# Fitting a minibinder to a RimJ/RimL acetyltransferase

How does a small helical protein grip a surface where greasy side chains, charged groups and exposed loop backbone lie side by side? Covering nonpolar atoms is generally favorable, but each polar group that gives up its water needs a new partner. That is the problem posed by this site on a RimJ/RimL family protein N-acetyltransferase from Bacilli.

Target sequence: MEIKTDRCTVRRFEKEDLDDFIQYRNDENWMQFQGFKGLTKQMYAKELLSEPSFLKGVQLAIINNTTNRLIGDIYLKRENYTFWIGYTISPFHAKQGYAYEVLVAIIAWLKQKGCIRINAGVSPENLASINLLKKLKFTFLSSDDGEHIYILDL

Starting binder, 90 residues: SRRERLIERFLRALERMFKLSPEQVEQLRAAIRSGDPDAVIALLASAAEDSPFASVFIQMQRQMSPRRMARALARAAGLSPDEARALLRR

A model of the two together, with the target as the first chain:
Amino acid sequence: MEIKTDRCTVRRFEKEDLDDFIQYRNDENWMQFQGFKGLTKQMYAKELLSEPSFLKGVQLAIINNTTNRLIGDIYLKRENYTFWIGYTISPFHAKQGYAYEVLVAIIAWLKQKGCIRINAGVSPENLASINLLKKLKFTFLSSDDGEHIYILDL
Amino acid sequence: SRRERLIERFLRALERMFKLSPEQVEQLRAAIRSGDPDAVIALLASAAEDSPFASVFIQMQRQMSPRRMARALARAAGLSPDEARALLRR
Repeated sequence: MEIKTDRCTVRRFEKEDLDDFIQYRNDENWMQFQGFKGLTKQMYAKELLSEPSFLKGVQLAIINNTTNRLIGDIYLKRENYTFWIGYTISPFHAKQGYAYEVLVAIIAWLKQKGCIRINAGVSPENLASINLLKKLKFTFLSSDDGEHIYILDL
Repeated sequence: SRRERLIERFLRALERMFKLSPEQVEQLRAAIRSGDPDAVIALLASAAEDSPFASVFIQMQRQMSPRRMARALARAAGLSPDEARALLRR
């Protein structure tokens, strides 16, 4: 499956994506608000290259259409008619509108698949992510154990 | 103290689950005492590759912040919800 935007293609991870992924995913400062980090290349490969399952949760690669290189990833996990969503853009590609562009396309794709609500967990200290979620019309739902839950009803 | 007893119960369970070395146990004890869930999860990640629980560990990382994950592991180790909250409070 592929989801295309003006500048990006969202697709399954491939072996060639791993070194670029690990570079930012194991950057402790960059990943300070997120999980799925600090693992070995073998552990990442096992998880990222295996058969995808939205029910178990899946990381998808964000590929720049011009360079054909990985610039970030999207996390999707399905629960009935709702989804949990996460995203990370590599620090080398940050602040260029990629996250917004890709998430707009992902939201549209999920809506067509029958999704009725998208959930996102975010640290209240992660102002950049909160601002992006608000721009995407997510609204605050609740606070759980120091983490804020934002939702988008479709 | 009660908190120290909880720390030792948690450490013994983690040691068995991840087959931690004595050095790793001491590092983990220090991280728990300081109330640093990021350090706790980071230390376990380095041990997780050889653990039979590696797949579960990765799925938890995908779904939870480090603090929630550390509390979930404490619950799996047999601590009550209140005990798990107290464990990392500092």

All structures and binding effects here are predictions from computer-modelled interfaces, not measurements. Each candidate makes one or more swaps in the reference, meaning the best design so far, and is judged against it.

## Q59N and R62L

Together, Q59N and R62L decrease the binder's predicted affinity for the target. In the starting binder, Gln59 and Arg62 of helix 4 both engage target Glu47, through a hydrogen bond and a salt bridge respectively. Arg62 also rests against target Phe36 and Tyr75 and hydrogen-bonds to the target's Gln59 and Gly57 backbone.

Asparagine has less reach than glutamine, and leucine has no polar tip, so this network may suffer. The candidate cannot be placed reliably on the target, however, and neither swap can be blamed alone. Both are dropped.

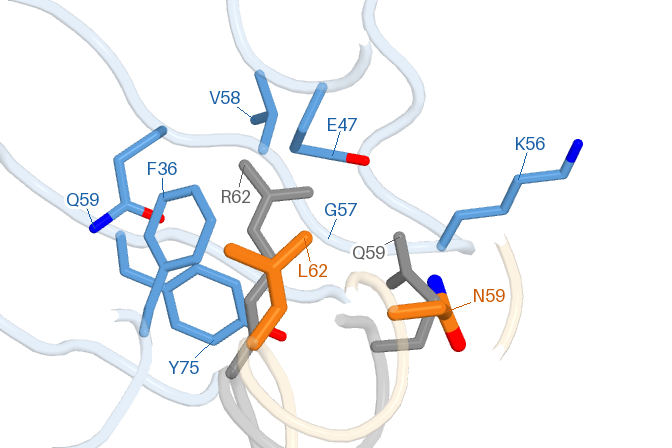
R62L and Q59N, with old side chains gray and new ones orange, beside target residues in blue, including Phe36, Glu47, Gln59 and Tyr75. Only one of the repeated predictions is pictured each time, with dashes for its possible hydrogen bonds; some don't hold up in repeat predictions, and the text doesn't count them.

## Q63N

Relative to the reference, Q63N is predicted to be roughly neutral for binding. Binder Gln63, on helix 4, only grazes target Lys56, Tyr75 and Lys77. The shorter asparagine hydrogen-bonds to Tyr75 and leans on Lys77, while binder Arg68 slips off target Asp145. The gains and the loss may cancel, and Gln63 stays.

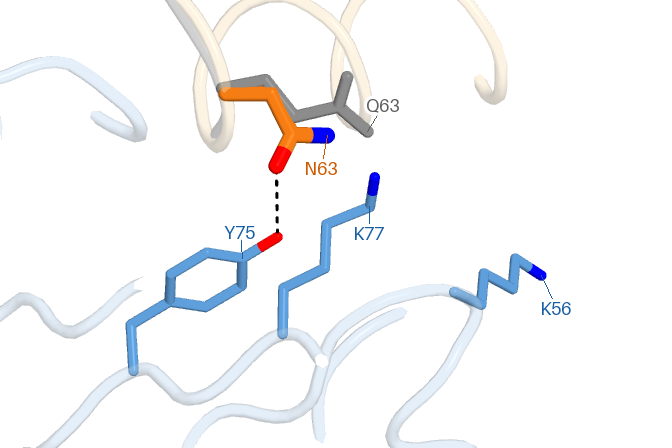
Q63N beside target Lys56, Tyr75 and Lys77.

## R62V

For the R62V candidate, the computed verdict is an equivalent binder. Valine gives up the arginine's salt bridge and hydrogen bonds but fits against target Phe36, Glu47 and Tyr75. Nearby, binder Ile58 loses some packing, while binder Gln61 gains a hydrogen bond to the Phe36 backbone.

A charge at position 62 thus appears dispensable, perhaps because a salt bridge repays little more than the cost of stripping water from its partners. With no gain, the reference keeps Arg62.

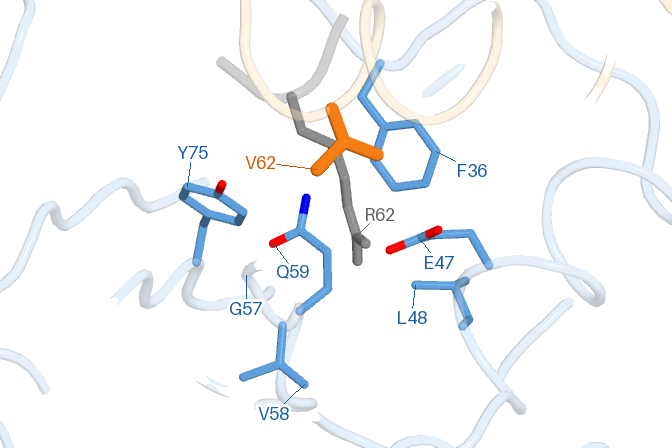
R62V among target residues including Phe36, Glu47, Gln59 and Tyr75.

## Q61M

Following Q61M, the target is expected to be bound about as well as by the reference. Binder Gln61, on helix 4, lies against target Phe36, shares a backbone-to-backbone hydrogen bond with it, and also bonds to the backbone of target Lys37. Methionine keeps the Phe36 interactions and trades the Lys37 bond for packing against target Gly35 and Leu39. The exchange seems even, and it is not adopted.

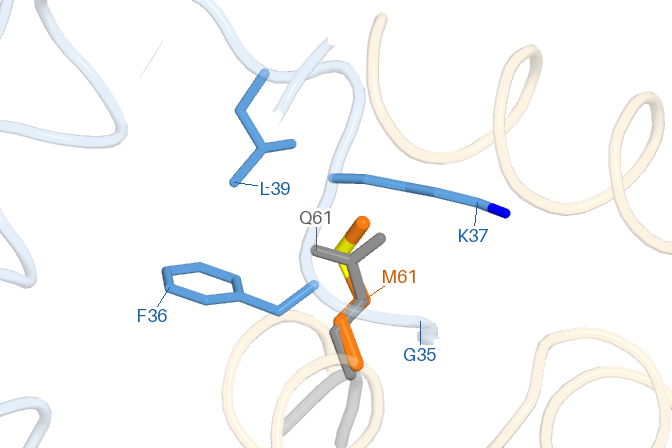
Q61M beside target Gly35, Phe36, Lys37 and Leu39.

## A42R

The A42R swap increases the binder's predicted affinity. Binder Ala42, on helix 3, has no lasting contact with the target, whereas the long arginine lies along target Glu28 and forms a salt bridge with it. Reaching this unused acid plausibly explains the gain, even though binder Arg68 loses its hold on target Asp145 and Glu147. This candidate becomes the reference.

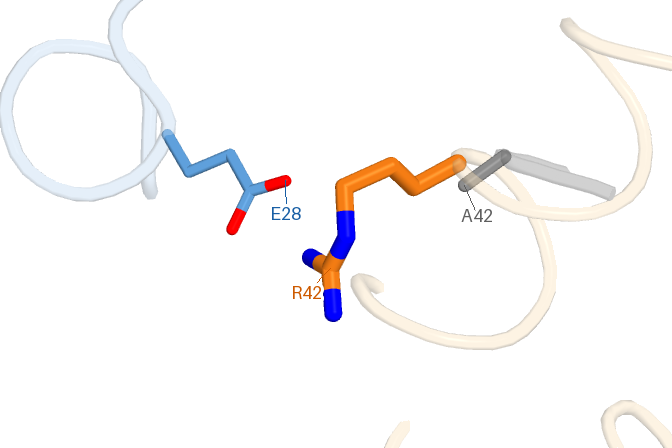
A42R beside target Glu28.

## L28V and S65T

L28V with S65T is predicted to benefit binding relative to the reference. Binder position 28, on helix 2, makes no persistent target contact before or after. In the binder loop following helix 4, Ser65 hydrogen-bonds to target Glu147. Threonine keeps that bond, adds another through its own backbone, and nestles against the glutamate. Elsewhere, binder Arg67 meets target Gly146, and binder Arg42 exchanges its salt bridge with target Glu28 for a bond to that residue's backbone.

Threonine's extra methyl may steady the loop, though the two swaps are not separated here. Both are carried forward.

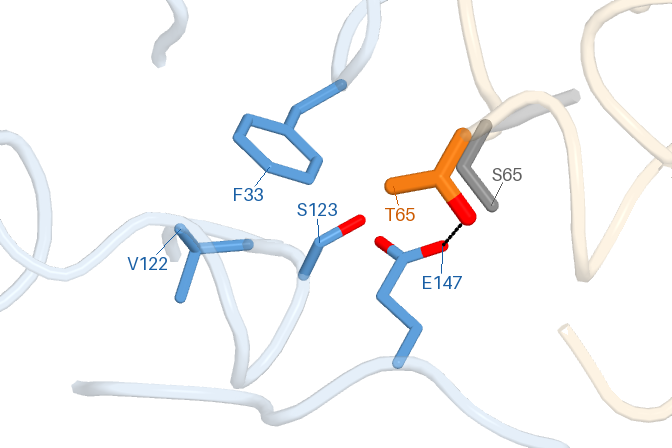
S65T beside target Phe33, Val122, Ser123 and Glu147.

## A48Y and R62A

For A48Y with R62A, the computed verdict is a severely impaired binder. Binder Ala48, on helix 3, just brushes target Met43, so a bulky tyrosine might crowd that spot. Alanine at binder position 62 may be too small to cover target Phe36 and Tyr75 as arginine and valine do. No trustworthy bound arrangement emerges to test either idea, and the reference stands.

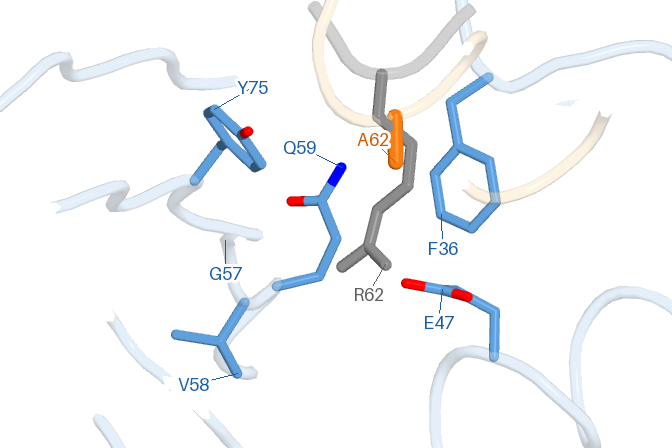
R62A among target residues including Phe36, Glu47, Gln59 and Tyr75.

## F57Y

After F57Y, the target is expected to be bound less well than by the reference. Binder Phe57, on helix 4, skims target Leu39, while tyrosine finds no stable partner. Farther off, the binder loses the Thr65 backbone bond to target Glu147 and the Arg67 salt bridge to target Glu125, although its Arg42 regains the bridge to target Glu28. The added hydroxyl may shift how the binder sits, but the local contacts do not explain the result. Phe57 stays.

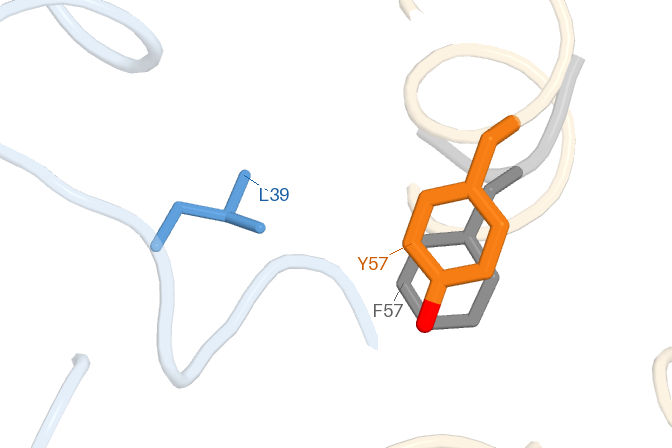
F57Y beside target Leu39.

## A54K

Within the binder, A54K raises modelled affinity for the target. Binder Ala54, on helix 4, has no regular partner, but lysine reaches target Met43. Lysine carries a long hydrocarbon stalk beneath its charge, which probably suits the nonpolar methionine. Binder Arg42 also returns to a salt bridge with target Glu28. Lys54 joins the reference.

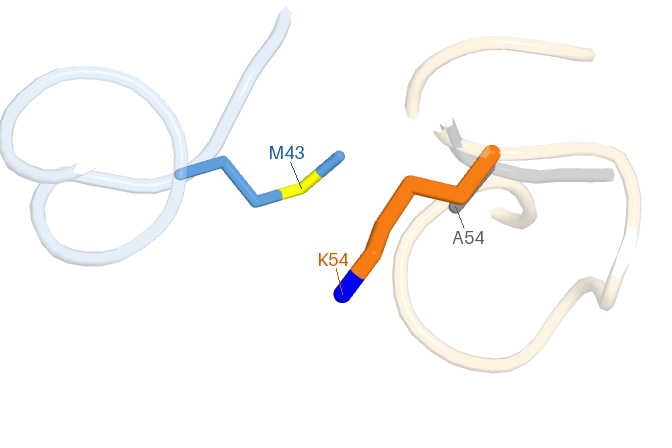
A54K beside target Met43.

## R62M and T65S

Relative to the reference, R62M with T65S is predicted to harm binding. Binder Met62 covers target Phe36, Glu47 and Tyr75 without the arginine's polar bonds. Binder Ser65 keeps a hydrogen bond to target Glu147 but lacks threonine's backbone bond and its packing against target Val122 and Glu147.

Since valine is tolerated at 62 with similar contacts, suspicion leans toward the serine, though that remains an inference. Neither swap is kept.

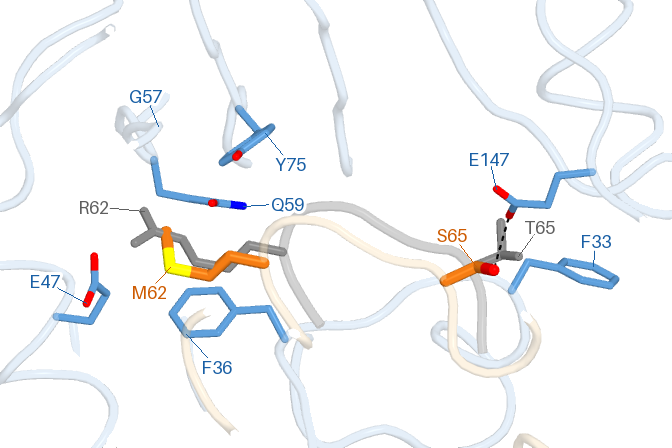
R62M and T65S among target residues including Phe36, Glu47, Tyr75 and Glu147.

## D38N and A72R

For D38N with A72R, the computed verdict is an improved binder. Binder Asp38, on helix 3, touches target Gln32 and forms a salt bridge with target Lys37. Neutral asparagine instead hydrogen-bonds to Lys37 and the Gln32 backbone.

On binder helix 5, the unengaged Ala72 becomes an arginine that pairs with target Asp144 and Asp145. Its neighbors Arg68 and Arg75 settle against the same acidic loop, while Arg71 loses its salt bridge there. Better charge matching and the new backbone bond could each contribute, and both swaps enter the reference.

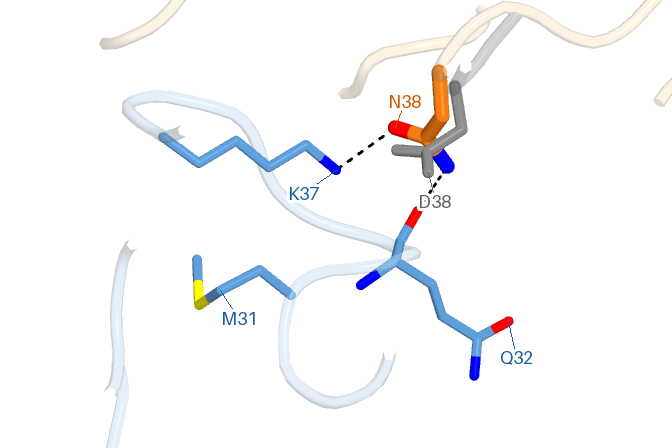
D38N beside target Met31, Gln32 and Lys37.

## E49A and Q61H

Following E49A and Q61H, the target is expected to be held more weakly than by the reference. Binder Glu49, on helix 3, lies against target Met43, which alanine hardly reaches. Binder His61 keeps the hydrogen bonds to target Phe36 and contacts target Gly35 and Lys37, but loses the bond to the Lys37 backbone. Binder Ile58 also comes away from Phe36. Thinner cover over Met43 and Phe36 is a possible cause, and the pair is discarded.

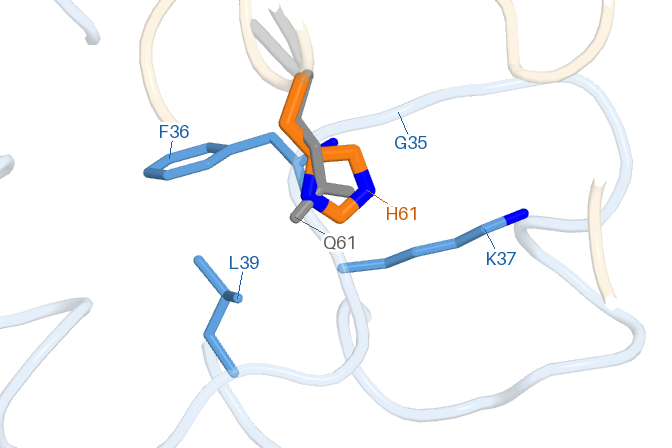
Q61H beside target Gly35, Phe36, Lys37 and Leu39.

## S46Q

The S46Q swap leaves predicted affinity essentially unaltered. Neither serine nor glutamine at this position on binder helix 3 engages the target consistently, so the extra length apparently has nothing to act on. Ser46 remains.

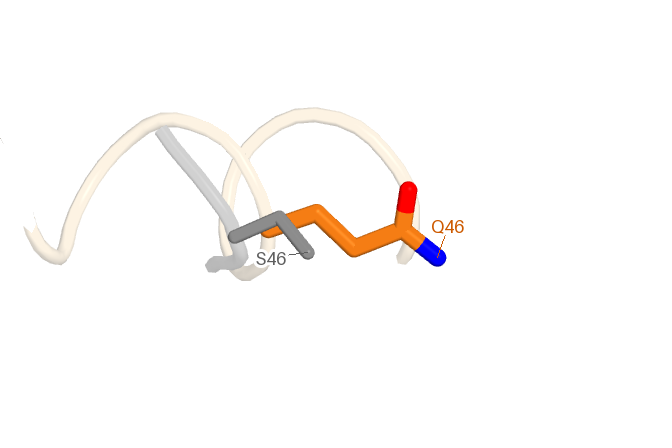
S46Q, with no target residue near enough to be drawn.

## I58V and Q61L

I58V with Q61L is predicted to be detrimental compared with the reference. Binder Ile58, on helix 4, spans target Phe36, Met43 and Glu47, while valine, one carbon smaller, reaches only Glu47. Binder Leu61 loses glutamine's side-chain hydrogen bonds but keeps the main-chain bond and packs much as the tolerated methionine does. That hints at lost hydrophobic contact at 58, without isolating it. Both swaps are dropped.

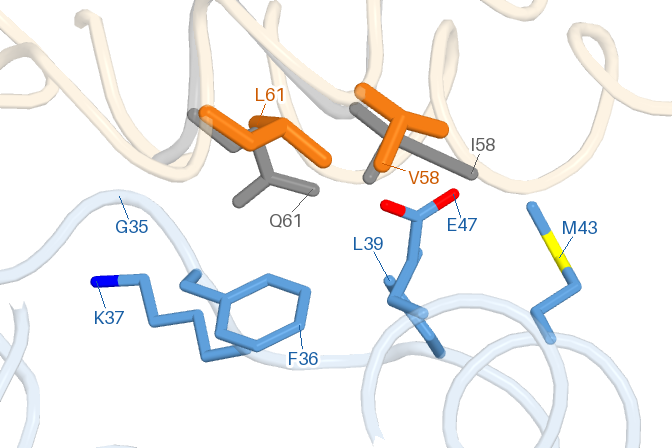
Q61L and I58V among target residues including Phe36, Leu39, Met43 and Glu47.

## R71M

For R71M, the computed verdict is an impaired binder. Methionine on binder helix 5 touches target Asp145 just as Arg71 does, but binder Arg68 loses its packing against target Asp144 and Asp145, and binder Gln61 loses a bond to the target's Phe36 backbone. Even without a salt bridge, Arg71 may help through longer-range attraction to the acidic loop. It is retained.

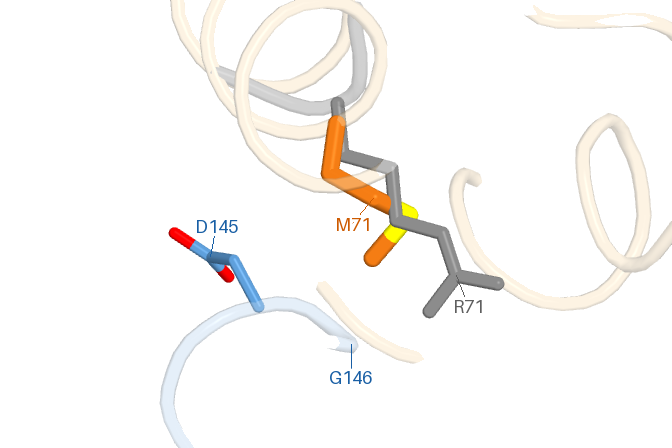
R71M beside target Asp145 and Gly146.

## T65H

After T65H, the target is expected to be bound far less well than by the reference. Histidine in this binder loop keeps the backbone bond and packing with target Glu147, but loses threonine's side-chain bond and touches target Phe33 instead of Val122. Binder Glu49 also leaves target Met43, and binder Gln61 loses a bond to target Phe36. The ring may be too large for this spot, disturbing the wider interface. Thr65 stays.

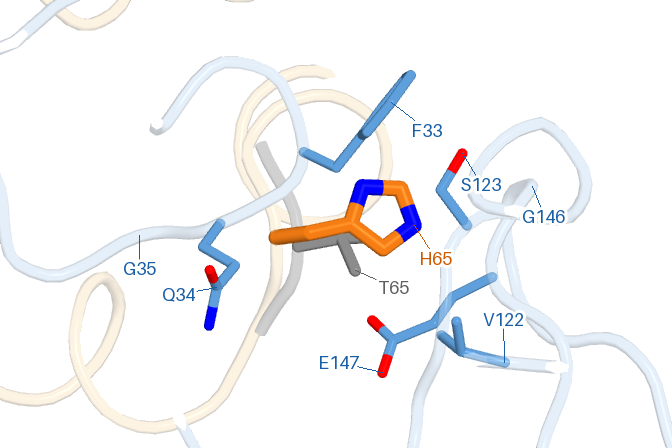
T65H among target residues including Phe33, Val122 and Glu147.

## What this target wants from a binder

The best design carries L28V, D38N, A42R, A54K, S65T and A72R. It is predicted to bind far better than the start, and its interface is modelled with confidence.

Final sequence: SRRERLIERFLRALERMFKLSPEQVEQVRAAIRSGDPNAVIRLLASAAEDSPFKSVFIQMQRQMTPRRMARRLARAAGLSPDEARALLRR

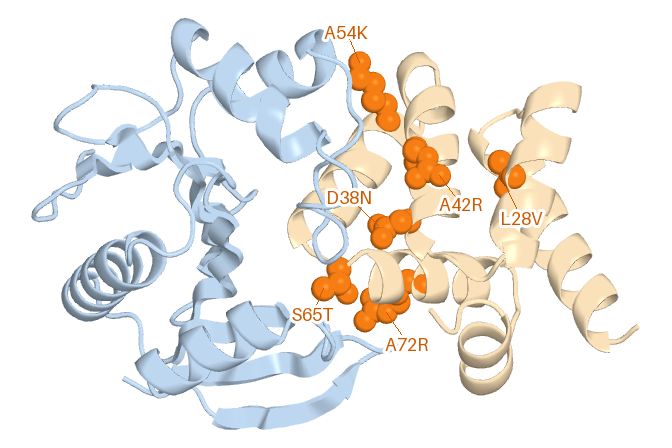
The whole final complex, with the target pale blue, the binder pale orange and side chains that differ from the start as orange spheres.

At the center, the predictions favor nonpolar cover over target Phe36 and Met43, supplied by binder Ile58 with help from the long side chains of Lys54 and Glu49. Binder Gln61 and Arg62 add packing and polar bonds, yet methionine at 61 or valine at 62 does about as well, suggesting that fit and the main-chain bond to Phe36 matter more than their polar tips.

Around that center, the predictions favor arginine facing the target's acids: binder Arg42 toward Glu28, and binder Arg67, Arg68, Arg71, Arg72 and Arg75 toward Glu125, Asp144, Asp145 and Glu147. Threonine, compact and hydroxyl-bearing, is the preferred residue at binder position 65, and Asn38 offers hydrogen bonds to target Gln32 and Lys37.

In the binder, the predictions argue against histidine at 65, tyrosine at 57 and an uncharged methionine at 71. Paired swaps also counsel caution, less firmly, about shortening Glu49, Ile58 or Gln59, enlarging Ala48, or cutting Arg62 back to alanine.